Side-chain chemistry of a minibinder against a bacterial Pleckstrin homology domain-containing protein

A surface that mixes oily and polar groups poses a double problem: a binder has to cover the former while compensating the latter for the water they lose. The site on this bacterial Pleckstrin homology domain-containing protein was of that kind, with threonines, arginines, a phenylalanine and aliphatic side chains spread over helix, strands and loops.

The target sequence was: MASLSVHPDRLEIHLTRTERTFAVRRDSIVVKRENIRSVIIAEDPWIWLRGIRSPGTFIPLVLAAGTWKFHGGKDFVSIKRQRQAVVIDLVDEEFSRLILTSQHAPDLIASLKLPAV

The starting design, an 81-residue minibinder that met the target with two helices, was: DHLLYKAFFKRALEMVDEITVVDERIEAHKRRRERLREAGEGGEAAEEEERQVRRLERPFDYLFRQFFALLALFAYIVANQ

The predicted pose of the binder on its target:
Amino acid sequence: MASLSVHPDRLEIHLTRTERTFAVRRDSIVVKRENIRSVIIAEDPWIWLRGIRSPGTFIPLVLAAGTWKFHGGKDFVSIKRQRQAVVIDLVDEEFSRLILTSQHAPDLIASLKLPAV
Amino acid sequence: DHLLYKAFFKRALEMVDEITVVDERIEAHKRRRERLREAGEGGEAAEEEERQVRRLERPFDYLFRQFFALLALFAYIVANQ
Repeated sequence: MASLSVHPDRLEIHLTRTERTFAVRRDSIVVKRENIRSVIIAEDPWIWLRGIRSPGTFIPLVLAAGTWKFHGGKDFVSIKRQRQAVVIDLVDEEFSRLILTSQHAPDLIASLKLPAV
Repeated sequence: DHLLYKAFFKRALEMVDEITVVDERIEAHKRRRERLREAGEGGEAAEEEERQVRRLERPFDYLFRQFFALLALFAYIVANQ
């Protein structure tokens, strides 16, 4: 499960060795807080997937990790099982959206001080 | 075969759970190590947490290899039906 660190100016998504391997991604993800458009809780993150996995690991309803490319952008996905996830919409970043299984989504939303969705 | 798919997904879920447990244990030790170093209480306490991370690496690598072996086996079976 990805670890999220909230800083005054940025959000850091720390990928474990497992998550980097499943996602076929070497580096953690850092986004500017000013570029975060919204953060919401998804009870069923699987319906949020859009586009085609490239690259990453995908087993329906078990594991989705990596980059999902579509016309006009790409999303980063790291979700496991049918667990609650956060969906983070971004502007002017590498990814248009982050979809991440998280244990503490309400705490994240509070720490970011974003409007409720 | 429905039974084959059911067995595969059941085993895959079990392995994701096992990998997740070990991954979370490794991350907990790493977070404690970082807290100790940030508080200026590094040294032996932080090194003990690092030793725990190292001790979990082999079981973790084993589970990881088993998981990908399962995926490869299933992909082969599906492709050759």

Structures and effects alike were computational predictions, and none was confirmed by experiment. Each variant was made by mutating the best design so far and was compared with it.

The mutation p.Glu24Gln neutralized a glutamate in the binder's first helix that only grazed target Met1. The prediction classed this variant as affinity-preserving. Gln24 made no lasting contact, which suggested that the charge had contributed little from where the glutamate held it. The starting design was retained.

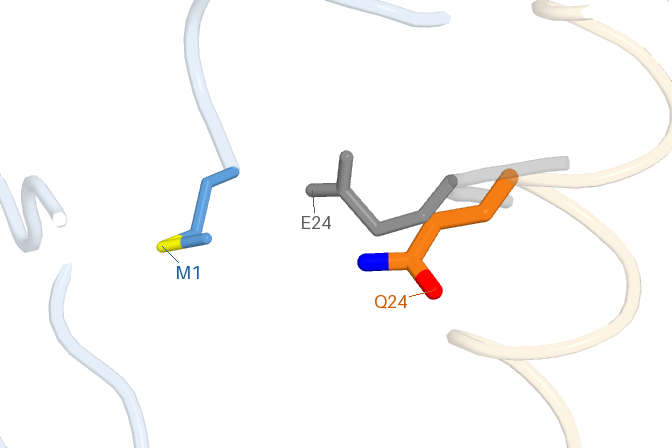
The p.Glu24Gln mutation beside target Met1, with the old side chain in gray, the new one in orange and the target in blue. Each close-up shows one of several predicted models, with close polar atoms joined by dashes; some don't hold up in repeat predictions, and the text doesn't count them.

In the second helix, p.Phe64Asn replaced a ring that lay against target Thr18, Thr21 and Phe22. In terms of predicted binding, the variant was impaired, and it was set aside. The binder could not be placed reliably on the target, so no new contacts could be read. A small polar amide was presumably a poor cover for threonine methyl groups and an aromatic ring.

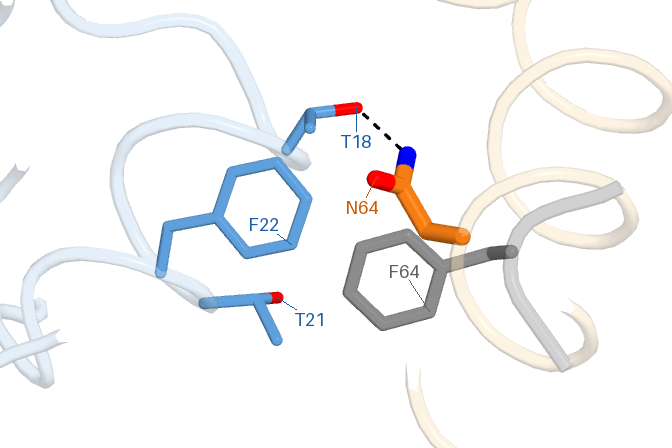
The p.Phe64Asn mutation with target Thr18, Thr21 and Phe22.

The variant p.Glu24Asp + p.Phe64Met shortened the glutamate near target Met1 and exchanged the ring on target Thr18, Thr21 and Phe22 for a flexible thioether. It was predicted to bind the target better and became the best design so far. Asp24 hydrogen-bonded to the backbone of target Met1, while Met64 rested on target Thr21 and Phe22. Either the new bond or a more adaptable nonpolar side chain could have accounted for the gain, since the mutations arrived together.

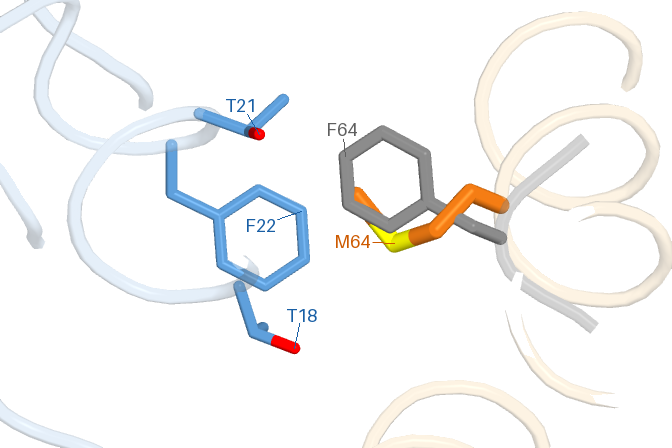
The p.Phe64Met mutation with target Thr18, Thr21 and Phe22.

The mutation p.Asp23Lys reversed the charge of a first-helix residue that touched and hydrogen-bonded to target Thr16 and Thr18. When it was put into the binder, predicted affinity fell sharply, and the aspartate was kept. No dependable bound arrangement emerged. Lysine cannot accept hydrogen bonds through its side chain, and its charge may also have been unwelcome near target Arg17 and Lys80.

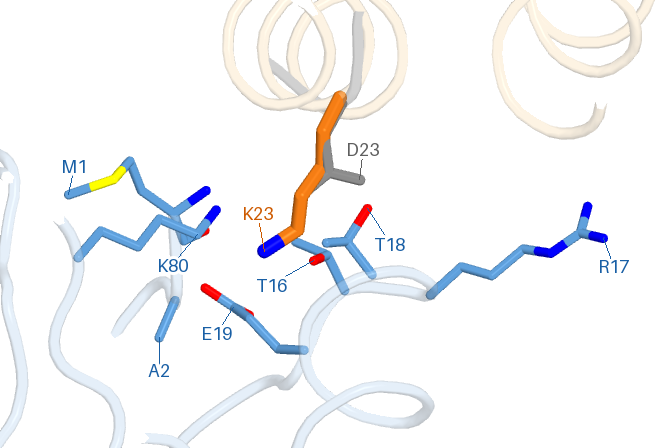
The p.Asp23Lys variant laid onto the earlier design's pose, with target residues including Thr16, Arg17, Thr18 and Lys80.

At the same position, p.Asp23Gln offered target Thr16 and Thr18 a longer, neutral amide in place of the carboxylate. The variant was annotated as affinity-enhancing in the prediction and was carried forward. Gln23 lay against both threonines, hydrogen-bonded to target Thr18, and also bonded to the backbone of target Arg17 and Thr18. Its added reach, with a group able both to donate and to accept hydrogen bonds, probably gave it access to the main chain.

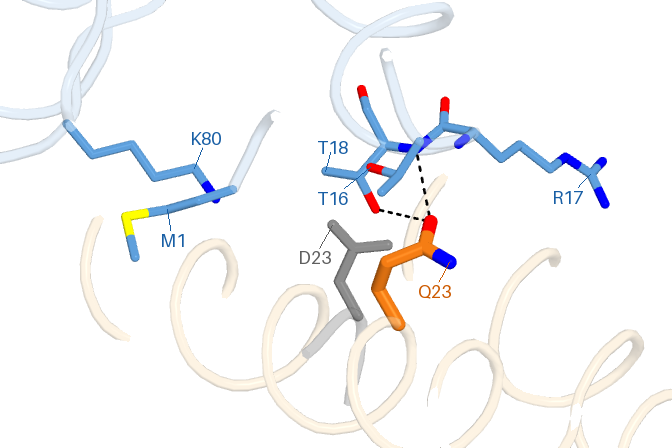
The p.Asp23Gln mutation with target Met1, Thr16, Arg17, Thr18 and Lys80.

The variant p.Leu13Val + p.Phe60Asn altered a first-helix leucine that contacted target Val62 and Arg81, and a second-helix ring that covered target Arg17 and Thr18. Its modelled binding was severely impaired, and neither mutation was kept. Val13 retained the leucine's partners, whereas Asn60 traded the ring's packing for a hydrogen bond to target Thr18. Elsewhere, binder Phe9 shifted from target Pro60 to Val62, binder Ile19 left target Thr18, and binder Gln23 lost its bond to that threonine's backbone. Disruption around the missing ring was a plausible cause, although valine, a poor helix former, could not be excluded.

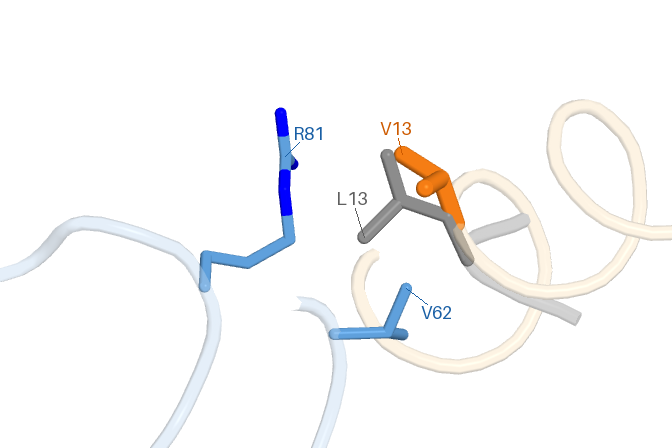
The p.Leu13Val mutation with target Val62 and Arg81.

In p.Ala12Gly + p.Phe67Arg, the first-helix alanine had only brushed target Ile59 and Val62, while the second-helix phenylalanine had nestled against target Phe22, Ile59 and Leu63. This variant was expected to bind the target far worse and was discarded. Its position on the target was left uncertain. Burying a charge among hydrophobic residues was probably costly, and glycine may have loosened the helix, but the two effects were not separated.

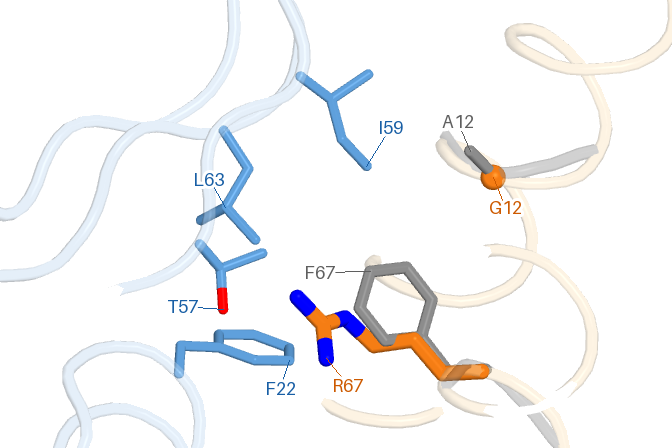
The p.Ala12Gly + p.Phe67Arg variant laid onto the earlier design's pose, with target Phe22, Thr57, Ile59 and Leu63.

The mutation p.Leu13Gly removed the side chain that leaned on target Val62 and Arg81. With it in the binder, computed affinity rose greatly, and the variant became the best design so far. The backbone of Gly13 hydrogen-bonded to target Arg81, and binder Ile19 gained contact with target Phe22. Removing bulk apparently let the arginine reach the main chain and the helix settle more favorably, which the branched valine had perhaps been too large to allow.

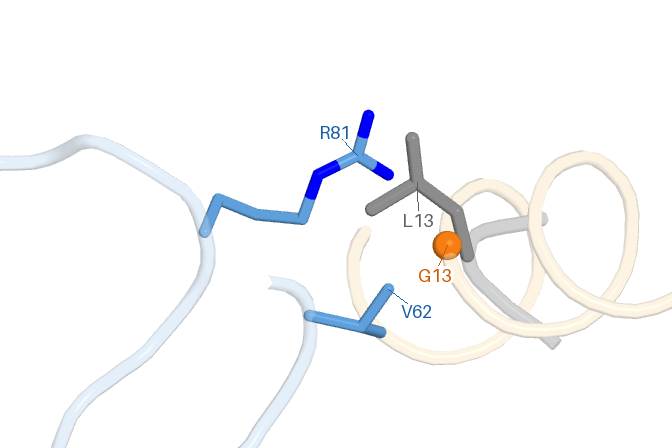
The p.Leu13Gly mutation with target Val62 and Arg81.

The mutation p.Ile77Val trimmed a second-helix residue that had no persistent contact with the target. The variant was classed as affinity-preserving by the computation, and isoleucine stayed. Val77 likewise lay off the interface, where the loss of a methyl group presumably mattered little.

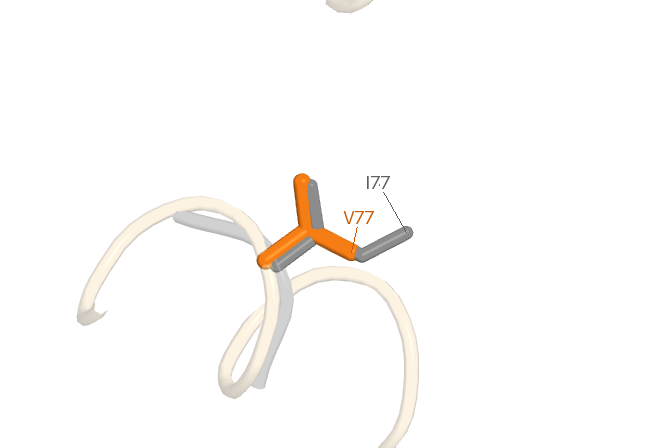
The p.Ile77Val mutation, with no target residue near enough to be drawn.

The variant p.Asp24Trp put a bulky indole in place of the aspartate bonded to the backbone of target Met1. As to predicted binding, it was greatly impaired, and it was not kept. Trp24 found no stable partner, and binder Ile19 lost its contact with target Thr18. Because glutamate and glutamine had been accommodated here without the backbone bond, so large a loss may have reflected the ring's bulk as well as the missing bond.

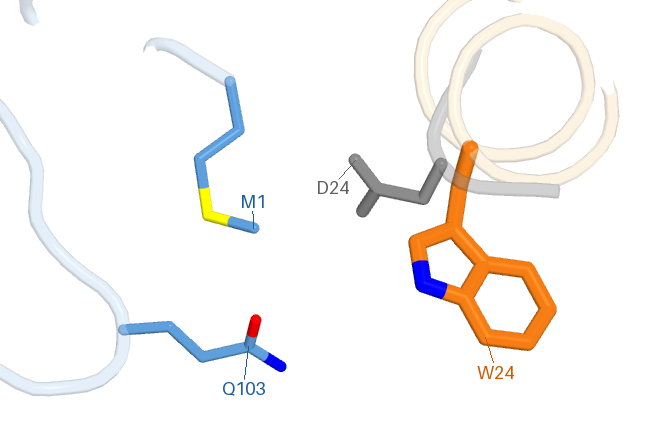
The p.Asp24Trp mutation with target Met1 and Gln103.

In the second helix, p.Asp61Ile + p.Phe68Leu replaced an aspartate salt-bridged to target Arg17 and a ring seated on target Thr21 and Phe22. The variant was predicted to bind the target much worse and was dropped. Ile61 scarcely reached the arginine, Leu68 held no contact, and binder Ile19 parted from target Phe22. Binder Glu57 took up a salt bridge with target Arg17, evidently without making good the loss. Both the displaced ion pair and the reduced hydrophobic cover could have contributed.

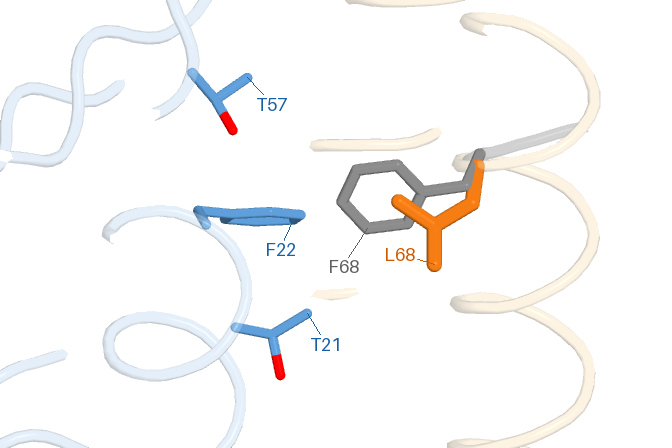
The p.Phe68Leu mutation with target Thr21, Phe22 and Thr57.

The mutation p.Asp17Gln placed a neutral amide where a first-helix aspartate formed a salt bridge with target Arg81. When it was introduced, modelled affinity for the target fell, so the aspartate remained. Gln17 made no consistent contact, suggesting that charge had held the original pair together.

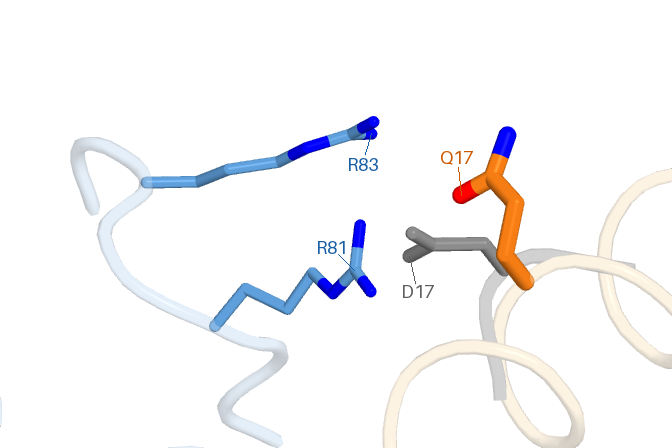
The p.Asp17Gln mutation with target Arg81 and Arg83.

The variant p.Asp17Glu kept the charge that paired with target Arg81 but moved it outward by one methylene group. It was annotated as affinity-lowering in the prediction and was not adopted. Glu17 paired with target Arg83 instead, and the backbone bond from binder Gly13 to target Arg81 disappeared. The shorter aspartate had probably held that arginine where the glycine could also engage it.

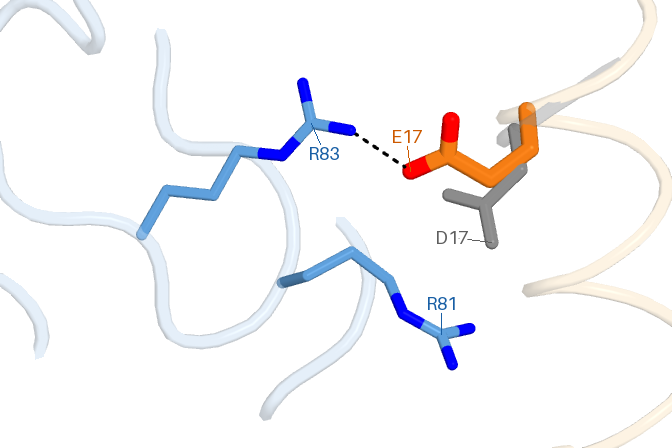
The p.Asp17Glu mutation with target Arg81 and Arg83.

The mutation p.Gln23Asn shortened the amide that engaged target Thr16 and Thr18 and the backbone of target Arg17 and Thr18. In computed binding the variant was impaired, and glutamine was retained. Asn23 still hydrogen-bonded to both threonines but lost the backbone bonds and the packing against target Thr16. The same functional group on a shorter stem seemed unable to reach the main chain.

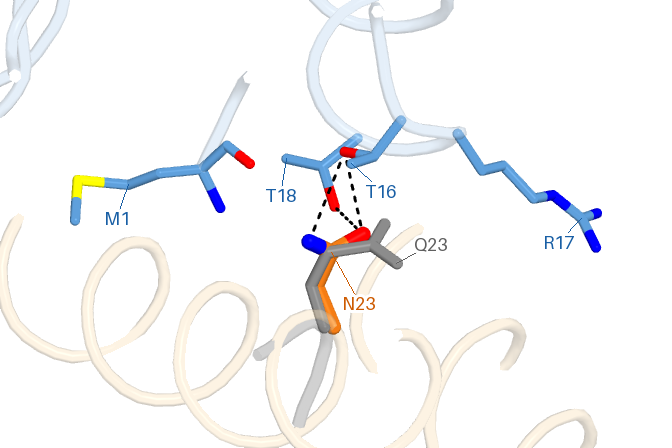
The p.Gln23Asn mutation with target Met1, Thr16, Arg17 and Thr18.

With p.Asp61Thr, a small neutral residue replaced the carboxylate paired with target Arg17. The variant was expected to bind the target worse and was set aside. Thr61 made only glancing contact with the arginine, and binder Ile19 again lost target Phe22. This single mutation suggested that the salt bridge mattered in its own right.

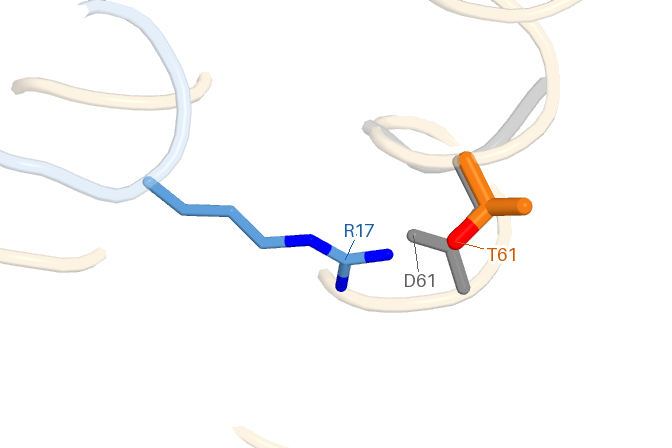
The p.Asp61Thr mutation with target Arg17.

The mutation p.Gln23Ser left a short hydroxyl side chain where glutamine had spanned target Thr16, Arg17 and Thr18. Once it was placed in the binder, predicted affinity dropped steeply, and the variant was rejected. Ser23 kept only a hydrogen bond to target Thr18. The larger loss than with asparagine was consistent with the network shrinking as the side chain shortened.

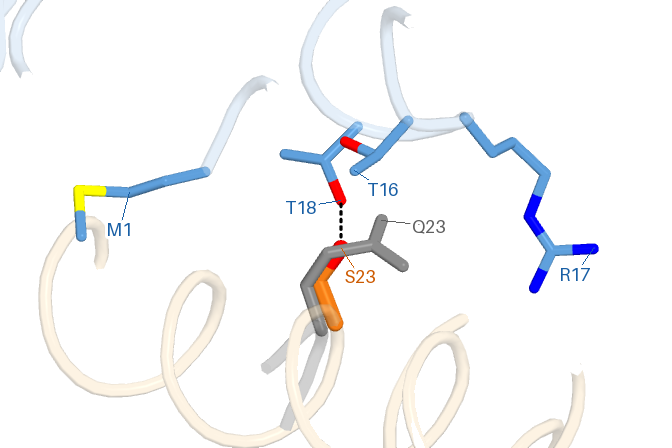
The p.Gln23Ser mutation with target Met1, Thr16, Arg17 and Thr18.

The variant p.Asp61Tyr substituted a phenol for the acidic partner of target Arg17. The prediction marked it as strongly affinity-lowering, and the aspartate stayed. Tyr61 lay along the arginine and hydrogen-bonded to it, and binder Val16 gained contact with target Val62, but binder Ile19 lost target Phe22. Neutral contacts apparently could not replace the ion pair, and the large ring may have shifted the binder's seating.

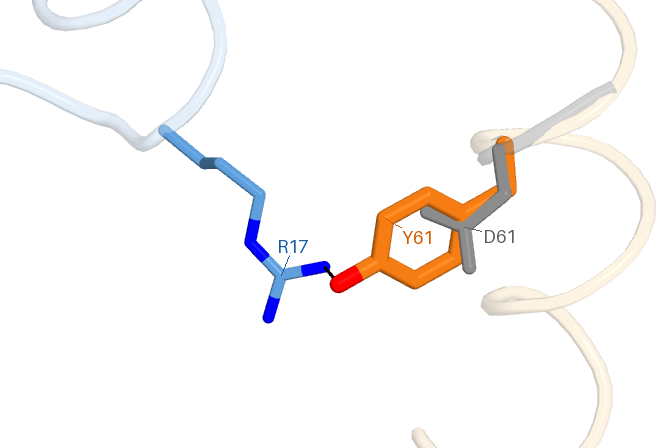
The p.Asp61Tyr mutation with target Arg17.

The mutation p.Asp17Trp exchanged the carboxylate that held target Arg81 for an indole. In terms of modelled binding, the variant was impaired, and it was not carried forward. Although tryptophan can stack against arginine, Trp17 formed no lasting contact, so the lost salt bridge probably went uncompensated.

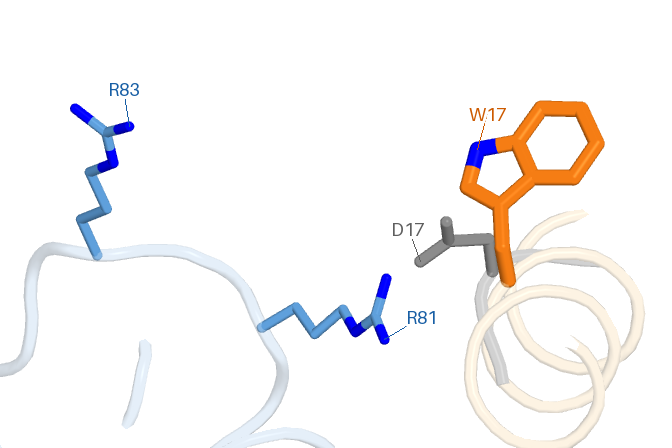
The p.Asp17Trp mutation with target Arg81 and Arg83.

The best design overall carried p.Leu13Gly + p.Asp23Gln + p.Glu24Asp + p.Phe64Met. It was predicted to bind far better than the starting design, and its interface was modelled with confidence.

Its sequence was: DHLLYKAFFKRAGEMVDEITVVQDRIEAHKRRRERLREAGEGGEAAEEEERQVRRLERPFDYLMRQFFALLALFAYIVANQ

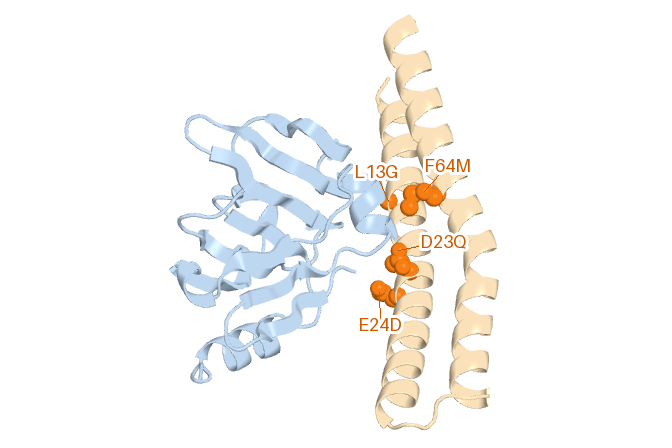
The whole final complex, with the target in pale blue, the binder in pale orange and the side chains that differ from the start as orange spheres.

Taken together, the predictions favored a binder whose polar side chains matched the target in length as well as in charge. Aspartate was preferred at binder positions 17 and 61, opposite target Arg81 and Arg17 respectively, and glycine at position 13 left room for a backbone bond to target Arg81. Glutamine was the best residue tried at position 23, where it reached target Thr16 and Thr18 and the neighboring main chain. Aspartate at position 24 engaged the backbone of target Met1, although its gain was never separated from that of binder Met64.

Nonpolar residues carried most of the remaining modelled interface. Binder Ile19, Phe60, Met64 and Phe68 covered the target helix bearing Thr18, Thr21 and Phe22, and binder Phe67 bridged from target Phe22 to Ile59 and Leu63. Binder Phe8, Phe9, Val16 and Leu71 added cover over those strand residues but were never varied. The predictions disfavored a small polar residue at binder position 64 and, on the weaker evidence of paired mutations, polar or smaller replacements for the rings at 60, 67 and 68. They also weighed against neutralizing either salt bridge, lengthening the acid at 17, placing lysine or a short side chain at 23, and crowding positions 13 and 24 with bulky groups.